Designing a minibinder for a Rap1a immunity protein domain

The target is a Rap1a immunity protein domain-containing protein from Alphaproteobacteria.

Target sequence: MKKKLVIFILPIFLIVNNSLSQEFSAYDLLKSCNNYKTWIDGNFEDPVDPQILFNMGKCQGIMETTGKVMLTLCIERKRNANINKQLTANLEGVKTITLVKEYVSRASKVTNLQKYNAQELLSVILSKRWPCR

Starting binder, 88 residues: MSLEEAAEKLKKALESGNEEEIEKALEELEKEMEKHSKEEVMEFAKKLLKEGVDSPKEPGFNFFDLGAIHFVAMVLQGKDPEEFLKNF

Backbone model:
């Protein structure tokens, strides 16, 4: 059980980070999540080309993966206080769309958004909004 | 088999946590996607995205939502999904 959980969490976290290297900044995530939010707000009726579809998938995938990792670490932090708080968030029951909207709202107010790694900024936003405590 | 059946198989494999079962289910989904038109695959991916909108965060891992969307997106862009698996 523990080995399988670590096996799934670690590779996905590494893949998200690799996909978010120099070419996937916090600005890129904002664009991708705006594509997803706009499609949702338009009642799923707006036309979607393959690139927009890919961007929406990136947004959903990053929100799902990061959210699950941060929630899992929040629960694990109760047994291991050495886990960094900024990697944790109390996200139980929080919907994917809620994460998307929070990121879009907060990231859109950040100057020089392209300077930040998407995963790092997302973690800060989620840990502050839903503190593990 | 259908896209829906292949995706359901992957979902069950992810819930089991069995690495061999997950790998087989991913291969089956990829092959099933190659049997369908681009439009059919895109409509399927849109369906998955709609279903994920209200997905609540729960402890544990649900790889299906991430894997299926990213897998479909990689295929649509001509990327090799097996490169994803080789890096683990």
């Amino acid at each position: 059980m523990k080995k399988k959980l670590v096996i799934f969490i670690l590779p996905i976290f590494l893949i998200v980070n690799n996909s978010l290297s120099q070419e996937f900044s916090a600005y890129d995530l904002l664009k991708s999540c705006n594509n997803y939010k706009t499609w949702i707000d338009g009642n799923f009726e707006d036309p979607v080309d393959p690139q927009i579809l890919f961007n929406m998938g990136k947004c959903q995938g990053i929100m799902e993966t990061t959210g699950k990792v941060m929630l899992t670490l929040c629960i694990e932090r109760k047994r291991n206080a050495n886990i960094n708080k900024q990697l944790t968030a109390n996200l139980e029951g929080v919907k994917t769309i809620t994460l998307v909207k929070e990121y879009v709202s907060r990231a859109s107010k950040v100057t020089n958004l392209q300077k930040y790694n998407a995963q790092e900024l997302l973690s800060v936003i989620l840990s502050k909004r839903w503190p593990c405590r | 088999m259908s896209l829906e059946e292949a995706a359901e198989k992957l979902k069950k494999a992810l819930e089991s946590g069995n690495e061999e079962e997950i790998e087989k289910a991913l291969e089956e989904l990829e092959k099933e996607m190659e049997k369908h038109s681009k439009e059919e695959v895109m409509e399927f991916a849109k369906k998955l995205l709609k279903e994920g909108v209200d997905s609540p965060k729960e402890p544990g891992f649900n790889f299906f939502d991430l894997g299926a969307i990213h897998f479909v997106a990689m295929v649509l862009q001509g990327k090799d999904p097996e490169e994803f698996l080789k890096n683990f």

Every structure and binding effect here is computed from a predicted interface rather than measured.

Q: Does the binder variant with Met42→Thr and Leu49→Ile gain or lose affinity compared with the parent, the best design so far?

A: It is predicted to lose affinity. In helix 3, Met42 packs against target Asp49, Pro50 and Leu53, while threonine only grazes Leu53. Ile49 keeps target Tyr36, Trp39 and Met56 but loses Gln60 and a backbone hydrogen bond to Tyr36. Side chains that branch near the backbone may fit this surface less well.

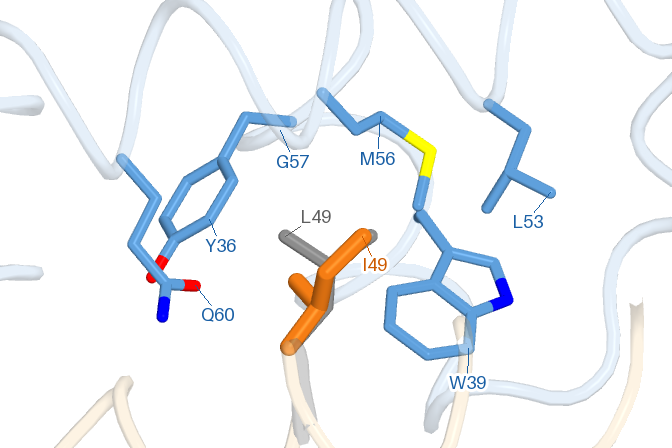
Leu49→Ile near target Tyr36, Trp39 and Met56, with the old side chain gray, the new one orange and target residues blue. The close-ups each come from a single predicted structure, whose polar contacts are dashed; only those that persist from model to model count as bonds in the text.

Q: Is the Glu58→Trp, His70→Tyr variant likely to gain or lose affinity?

A: A loss is expected. Loop residue Glu58 brushes target Lys68 and Leu71, and tryptophan finds no stable contact. In helix 4, His70 hydrogen-bonds to the target's Gly57 backbone, whereas tyrosine lies against Pro50 and Leu53. The binder shifts, and its Leu49 and Val53 lose target Tyr36, so the larger rings may disturb its seating.

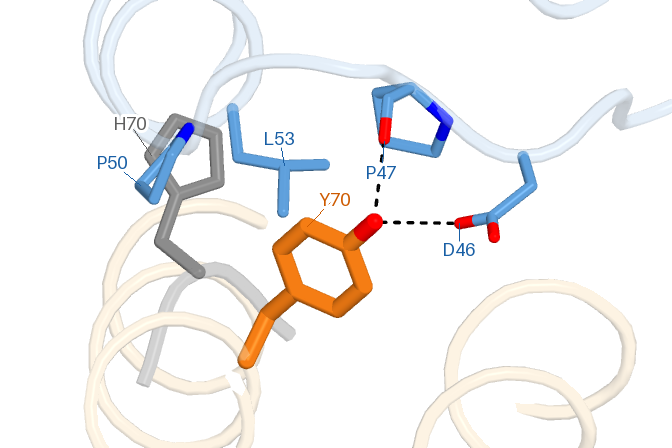
His70→Tyr near target Pro50 and Leu53, with the old binder laid onto the new pose.

Q: Is binding impaired by Pro56→Ala with Phe88→Leu?

A: Yes, severely in the prediction, and no reliable complex emerges. In the parent, loop residue Pro56 rests on target Gly93, while the terminal Phe88 has no lasting contact. Losing proline's rigid ring could loosen the loop, but there are no new contacts to confirm this.

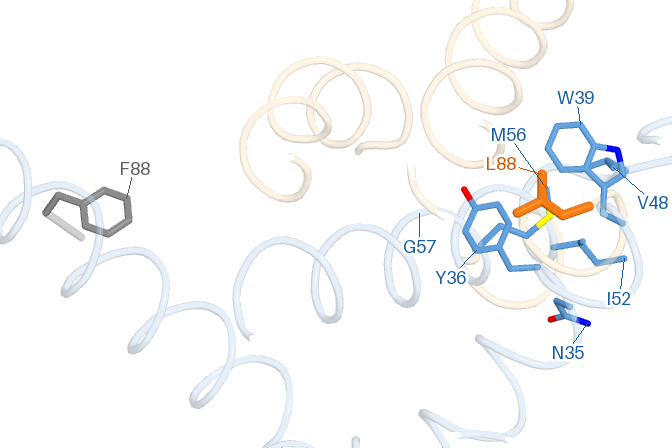
Phe88→Leu laid onto the parent's pose, with target Tyr36, Trp39 and Met56.

Q: Do Gly52→Tyr and Phe84→Trp reduce affinity?

A: Yes, predicted affinity falls sharply, and the binder's placement becomes uncertain. Gly52, in helix 3, lightly touches target Tyr36, Gln60, Glu64 and Thr96, so a tyrosine ring may have no room. Phe84 makes no steady target contact, though enlarging it could disturb the binder's own packing.

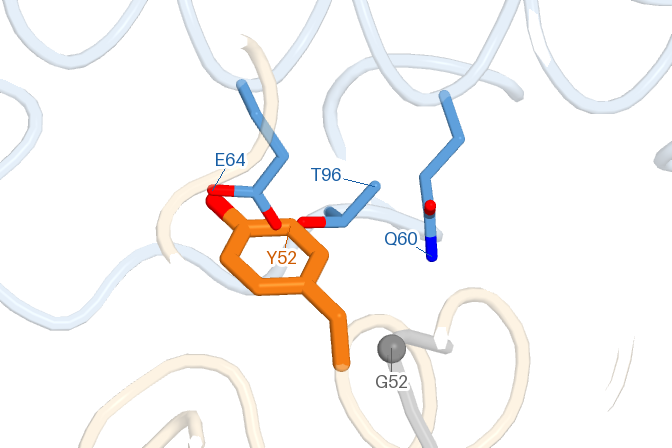
Gly52→Tyr laid onto the parent's pose, near target Gln60, Glu64 and Thr96.

Q: Does the Val53→Ala, His70→Asp variant bind more tightly or more loosely than the parent?

A: More tightly, by prediction, so it becomes the parent. Ala53 gives up valine's packing on target Phe44 and Ile97, keeps Tyr36, Ile40 and the backbone bond with Ile97, and adds a backbone hydrogen bond to Tyr36. Asp70 packs on target Phe54 and bonds to the backbone of Lys58 instead of Gly57. The pose shifts, perhaps because smaller side chains allow a closer fit, though neither mutation can take sole credit.

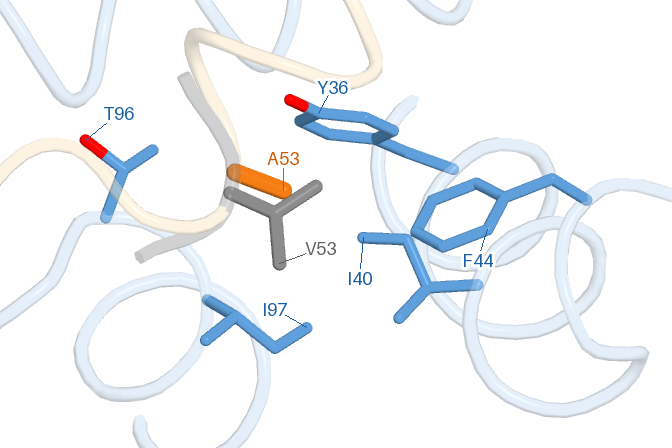
Val53→Ala beside target Tyr36, Ile40, Phe44 and Ile97.

Q: Do Ala45→Pro and Phe63→His compromise recognition of the target?

A: Yes, modelled recognition suffers. Pro45 touches target Leu53 as alanine does, but proline lacks the amide hydrogen that a helix needs and may distort helix 3. In helix 4, Phe63 packs on target Thr65 and Lys68, whereas the more polar histidine only skims Ile12 in a shifted pose.

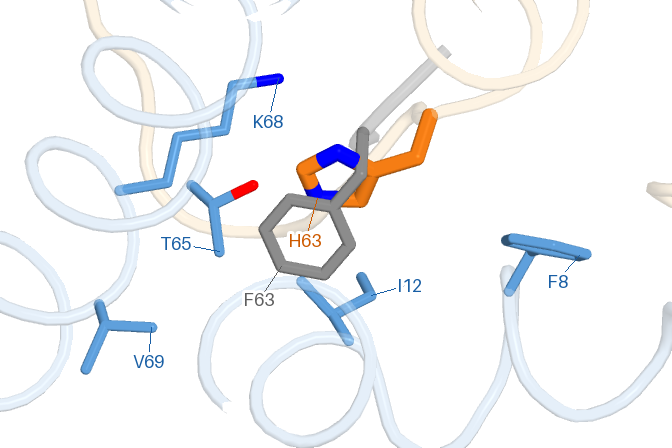
Phe63→His with target Ile12, Thr65 and Lys68.

Q: Does the Phe61→Pro, Gln77→Asn variant gain or lose affinity against the parent?

A: Neither; predicted affinity is about the same, and the parent stays. Phe61 has no stable contact here, and proline, often tolerated at the start of a helix, just grazes target Lys68. Further along helix 4, the shorter Asn77 loses glutamine's packing and hydrogen bond with target Pro50, which suggests that these contacts are dispensable.

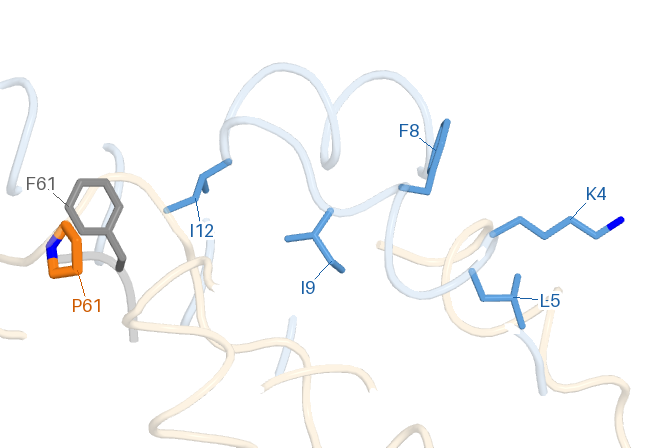
Phe61→Pro with target Leu5, Phe8 and Ile12.

Q: Is a gain or a loss of affinity likely with Leu66→Thr and Pro81→Val?

A: A gain is predicted, and both mutations are carried forward. In helix 4, Leu66 packs on target Gly61, while Thr66 meets both Gly61 and Gln60. Binder Asp70 also picks up target Gly57. Glycines leave a flat patch on the target helix, which a compact side chain may approach more closely. Position 81 makes no steady contact either way, but could act indirectly.

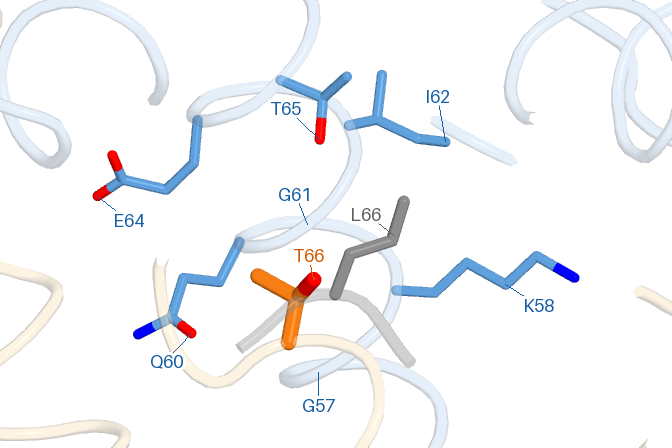
Leu66→Thr facing target Gly57, Gln60 and Gly61.

Q: Do Asp54→Glu and Phe64→Tyr impair binding?

A: Yes, computed binding weakens. At the end of helix 3, Glu54 keeps aspartate's salt bridge with target Lys95. Position 64, in helix 4, trades a glancing contact with target Glu64 for one with Pro11. Neither explains much, although binder Asn62 loses a backbone hydrogen bond to target Lys68 and binder Ile69 leaves target Gly57.

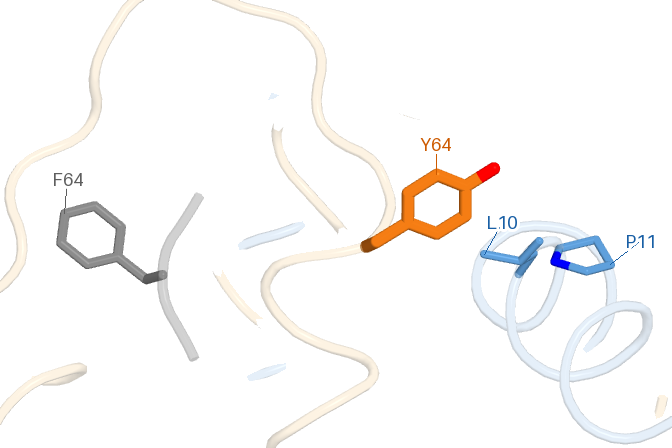
Phe64→Tyr near target Leu10 and Pro11, with the old binder laid onto the new pose.

Q: Do Ala45→Leu, Lys46→Glu and Lys57→Arg together reduce affinity?

A: Yes, predicted affinity drops steeply. The contacts change surprisingly little: Leu45 still meets target Leu53, Glu46 still meets Trp39 and Val48, and Arg57, in the loop, keeps the salt bridge with Glu64 while rearranging its packing. Binder Met42, Ile69 and Asp70 each lose a contact. Added bulk or the charge reversal near target Asp49 might be responsible.

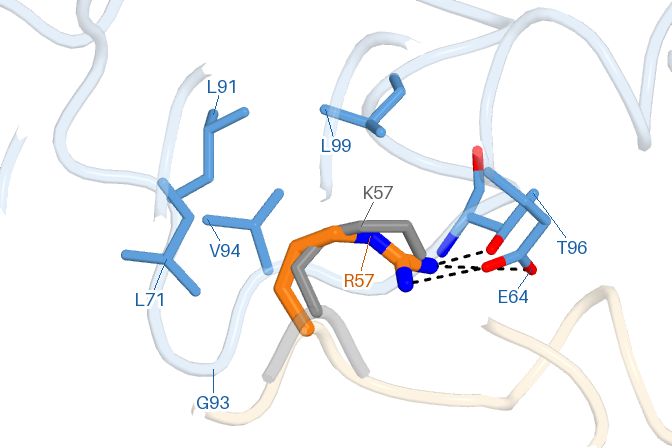
Lys57→Arg among target Glu64, Leu71, Leu91 and Thr96.

Q: With Lys46→Ala and Lys57→Leu, is binding tighter or looser than the parent's?

A: Looser, the prediction says. Ala46 keeps target Trp39 but no longer reaches Val48. Leu57 preserves lysine's packing and its backbone bonds with target Gly93 and Val94, but cannot form the salt bridge with Glu64 or the hydrogen bond to Thr96. Lysine's reach and charged tip plausibly both matter in this pose.

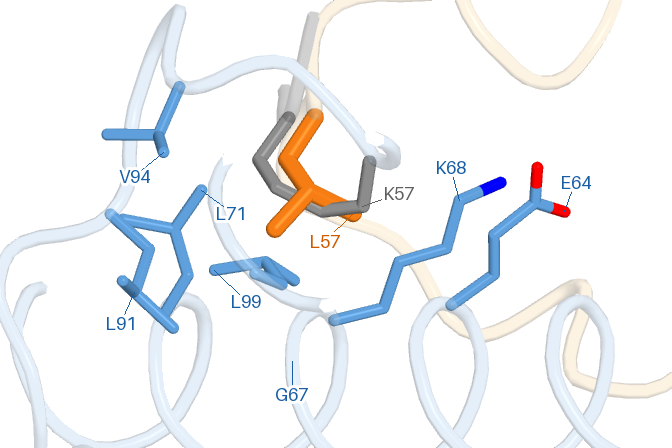
Lys57→Leu among target Glu64, Gly67, Leu91 and Leu99.

Q: Is recognition compromised by Asp54→Glu, Glu58→Asp and Asp80→Ser?

A: No, predicted recognition improves, and this variant becomes the parent. Where Glu58 only brushes target Lys68 and Leu71, Asp58 packs on Leu71 and Glu92 and hydrogen-bonds to the Gly93 backbone. Position 54 exchanges its salt bridge with target Lys95 for packing on Phe44, and position 80 still has no steady contact.

The pose shifts: binder Pro59 settles against target Gly67, Leu91 and Leu99, while binder Ala53 and Ser55 give up backbone bonds with target Ile97 and Thr96. Since Glu54 also appears in an earlier, lower-ranked variant, the shorter Asp58 is a plausible, though unproven, driver.

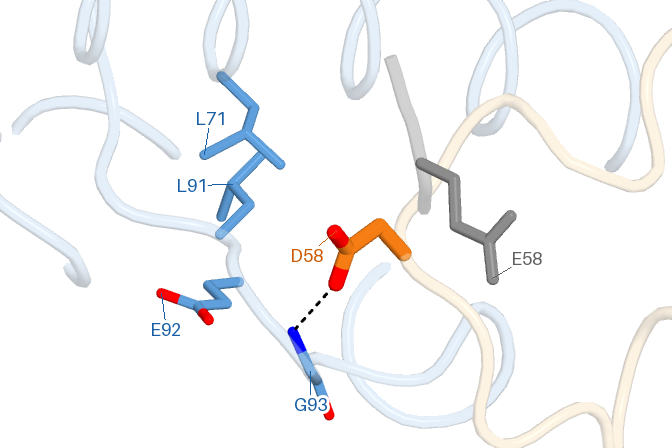
Glu58→Asp beside target Leu71, Glu92 and Gly93.

Q: Does the Asp58→Tyr, Pro59→Ser, Thr66→Leu variant gain or lose affinity?

A: It loses a great deal of predicted affinity. Tyr58 merely packs on target Gly93, without aspartate's hydrogen bond. Ser59 loses all of proline's packing, and Leu66 keeps target Gly61 but not Gln60. Binder Gly60 also loses its backbone bonds with target Glu64, so the loop's new arrangement appears to come undone.

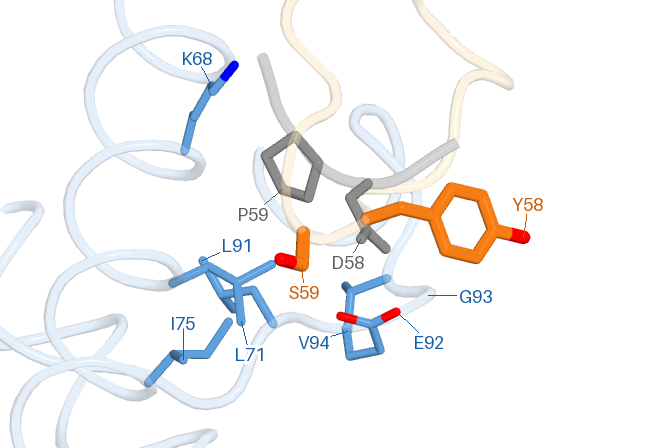
Asp58→Tyr and Pro59→Ser near target Leu71, Leu91 and Gly93.

Q: Are Ser55→Ala and Asp58→Leu likely to raise or lower affinity?

A: They are expected to lower it. Ser55 only grazes target Lys95, whereas Ala55 forms backbone bonds with Thr96. Leu58, however, cannot make the side-chain hydrogen bond to target Gly93 and barely reaches Lys68 and Leu71. Binder Pro59 leaves target Gly67 and Leu91. The loop seems to revert toward its earlier arrangement, and the regained bonds do not compensate.

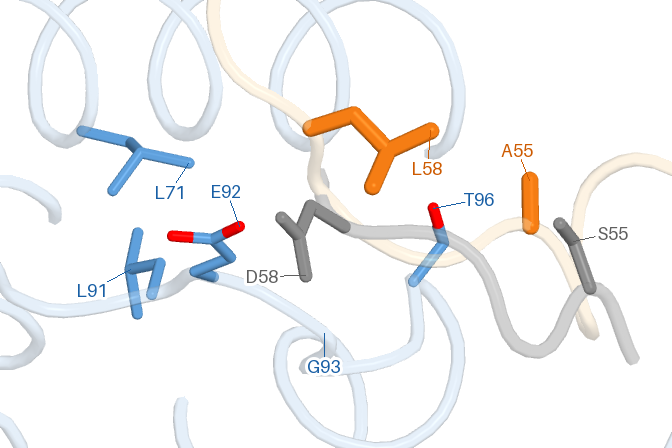
Asp58→Leu and Ser55→Ala with target Leu71, Gly93 and Thr96.

Q: Is binding impaired by Met42→Phe with Phe84→Leu?

A: Yes, heavily in the model. Phe42 meets the same target residues as methionine (Val48, Asp49, Pro50 and Leu53), and position 84 has no steady contact before or after. Yet the pose shifts, and binder Asn62 and Phe63 lose their hold on target Glu64. A rigid ring at 42 or altered internal packing at 84 could be the cause.

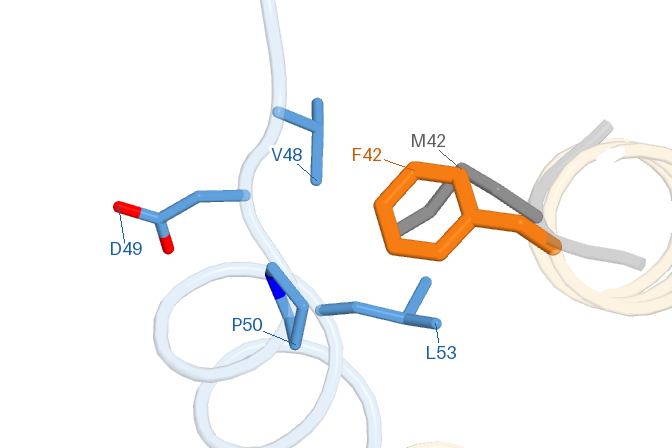
Met42→Phe against target Val48, Asp49, Pro50 and Leu53.

Q: Do Glu23→Lys, Ala53→Asp and Phe88→Trp reduce affinity?

A: Yes, computed affinity decreases. Position 23, in helix 2, has no stable contact either way, and Trp88 gains one with target Phe54. Asp53 hydrogen-bonds to target Tyr36 and the Ile97 backbone, but gives up alanine's packing on Tyr36 and Ile40. A charge probably sits poorly on this largely nonpolar patch.

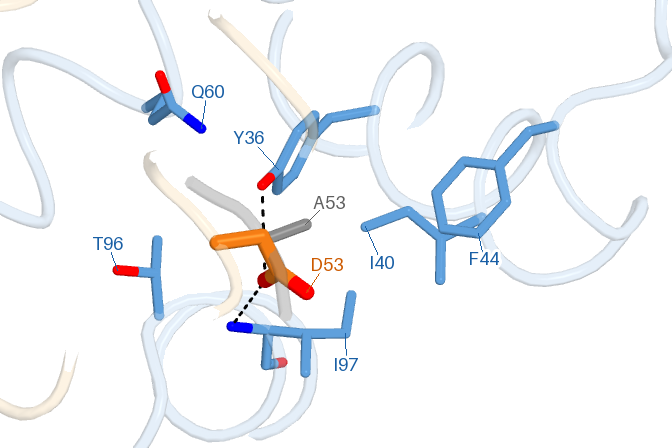
Ala53→Asp among target Tyr36, Ile40 and Ile97.

Q: Does the Ala53→Gln, Pro59→Ile variant hold the target more tightly or more loosely?

A: Far more loosely, by prediction. Gln53 adds target Phe44 but loses the backbone bond to Tyr36. Ile59 keeps target Gly67 and Leu99 and swaps Leu91 for Glu64 and Thr96. Nearby, binder Glu54 loses target Phe44 and binder Asp58 loses target Leu71. The larger side chains may make their contacts at their neighbours' expense.

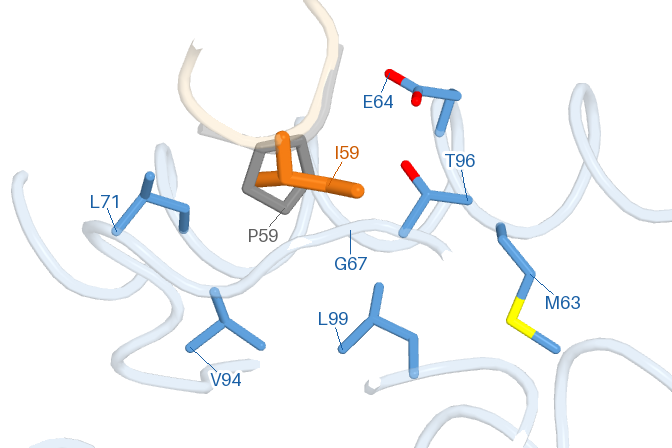
Pro59→Ile among target Glu64, Gly67, Thr96 and Leu99.

Q: Do Pro59→Ala and Gln77→Ile compromise recognition?

A: Yes, predicted recognition deteriorates greatly. Ile77 extends glutamine's contact with target Pro50 to Gln51 and Phe54. Ala59, however, trades packing on target Gly67, Leu91 and Leu99 for a backbone hydrogen bond to Lys68. Serine, isoleucine and alanine at 59 each accompany a large loss, suggesting that proline both fills this site and shapes the loop, though it never changes alone.

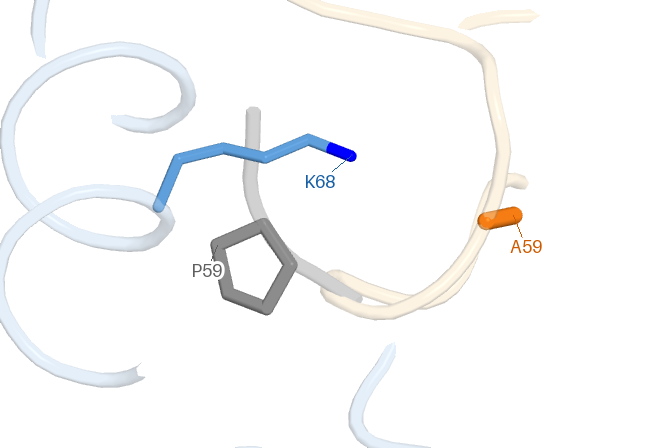
Pro59→Ala near target Lys68, with the old binder laid onto the new pose.

Q: Does the Phe61→Met, Gln77→Met, Phe88→Met variant gain or lose affinity?

A: Neither; modelled affinity holds about level, and the parent stays. Met61 loses a backbone hydrogen bond to target Glu64. Met77 adds target Gln51 and Phe54 to Pro50, and Met88, unlike phenylalanine, forms backbone bonds with target Ser19. These changes may cancel out, or may simply matter little.

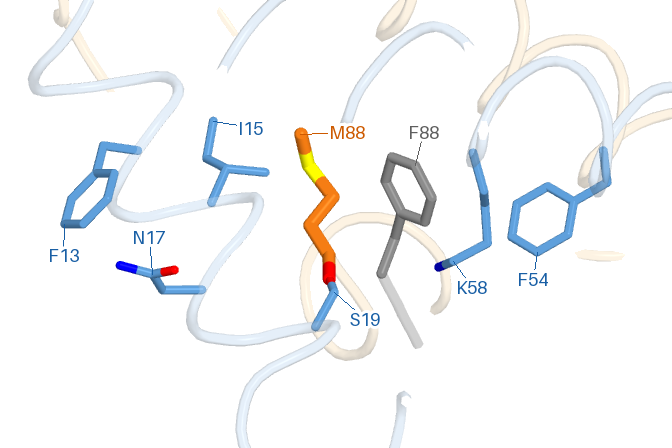
Phe88→Met with target Asn17, Ser19 and Phe54.

The best design overall carries Val53→Ala, Asp54→Glu, Glu58→Asp, Leu66→Thr, His70→Asp, Asp80→Ser and Pro81→Val. Its interface is confidently modelled, and it is predicted to bind far better than the starting binder.

Final sequence: MSLEEAAEKLKKALESGNEEEIEKALEELEKEMEKHSKEEVMEFAKKLLKEGAESPKDPGFNFFDTGAIDFVAMVLQGKSVEEFLKNF

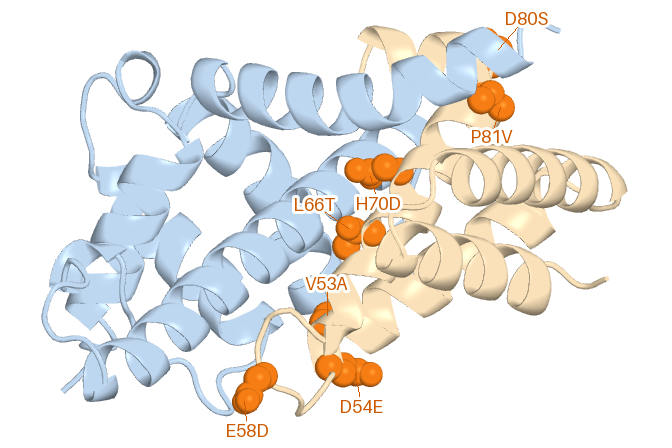
The final complex, with the target pale blue, the binder pale orange and the side chains that differ from the start as orange spheres.

The predictions favor two helices and a well-seated loop, although paired and triple mutations make each preference an inference. On binder helix 3, they favor flexible Met42 over target Pro50 and Leu53, the long chain of Lys46 against target Trp39 and Val48, and nonpolar Leu49 against target Tyr36, Trp39 and Met56. Binder positions 45, 52 and 53 do best kept small.

In the loop, they favor a short hydrogen-bonding aspartate at 58, reaching target Gly93, and proline at 59, against target Gly67, Leu91 and Leu99. On binder helix 4, they favor aromatic Phe63 over target Gly61, Glu64 and Thr65, with compact Thr66 and Asp70 facing the target's glycine-bearing helix. Binder positions 61 and 77 appear tolerant.

The predictions disfavor bulk at binder positions 52, 58 and 70, a charged or long side chain at 53, proline at 45, and replacing Pro56 or Pro59. Extra contacts seem to offer little on this target when they unseat the loop.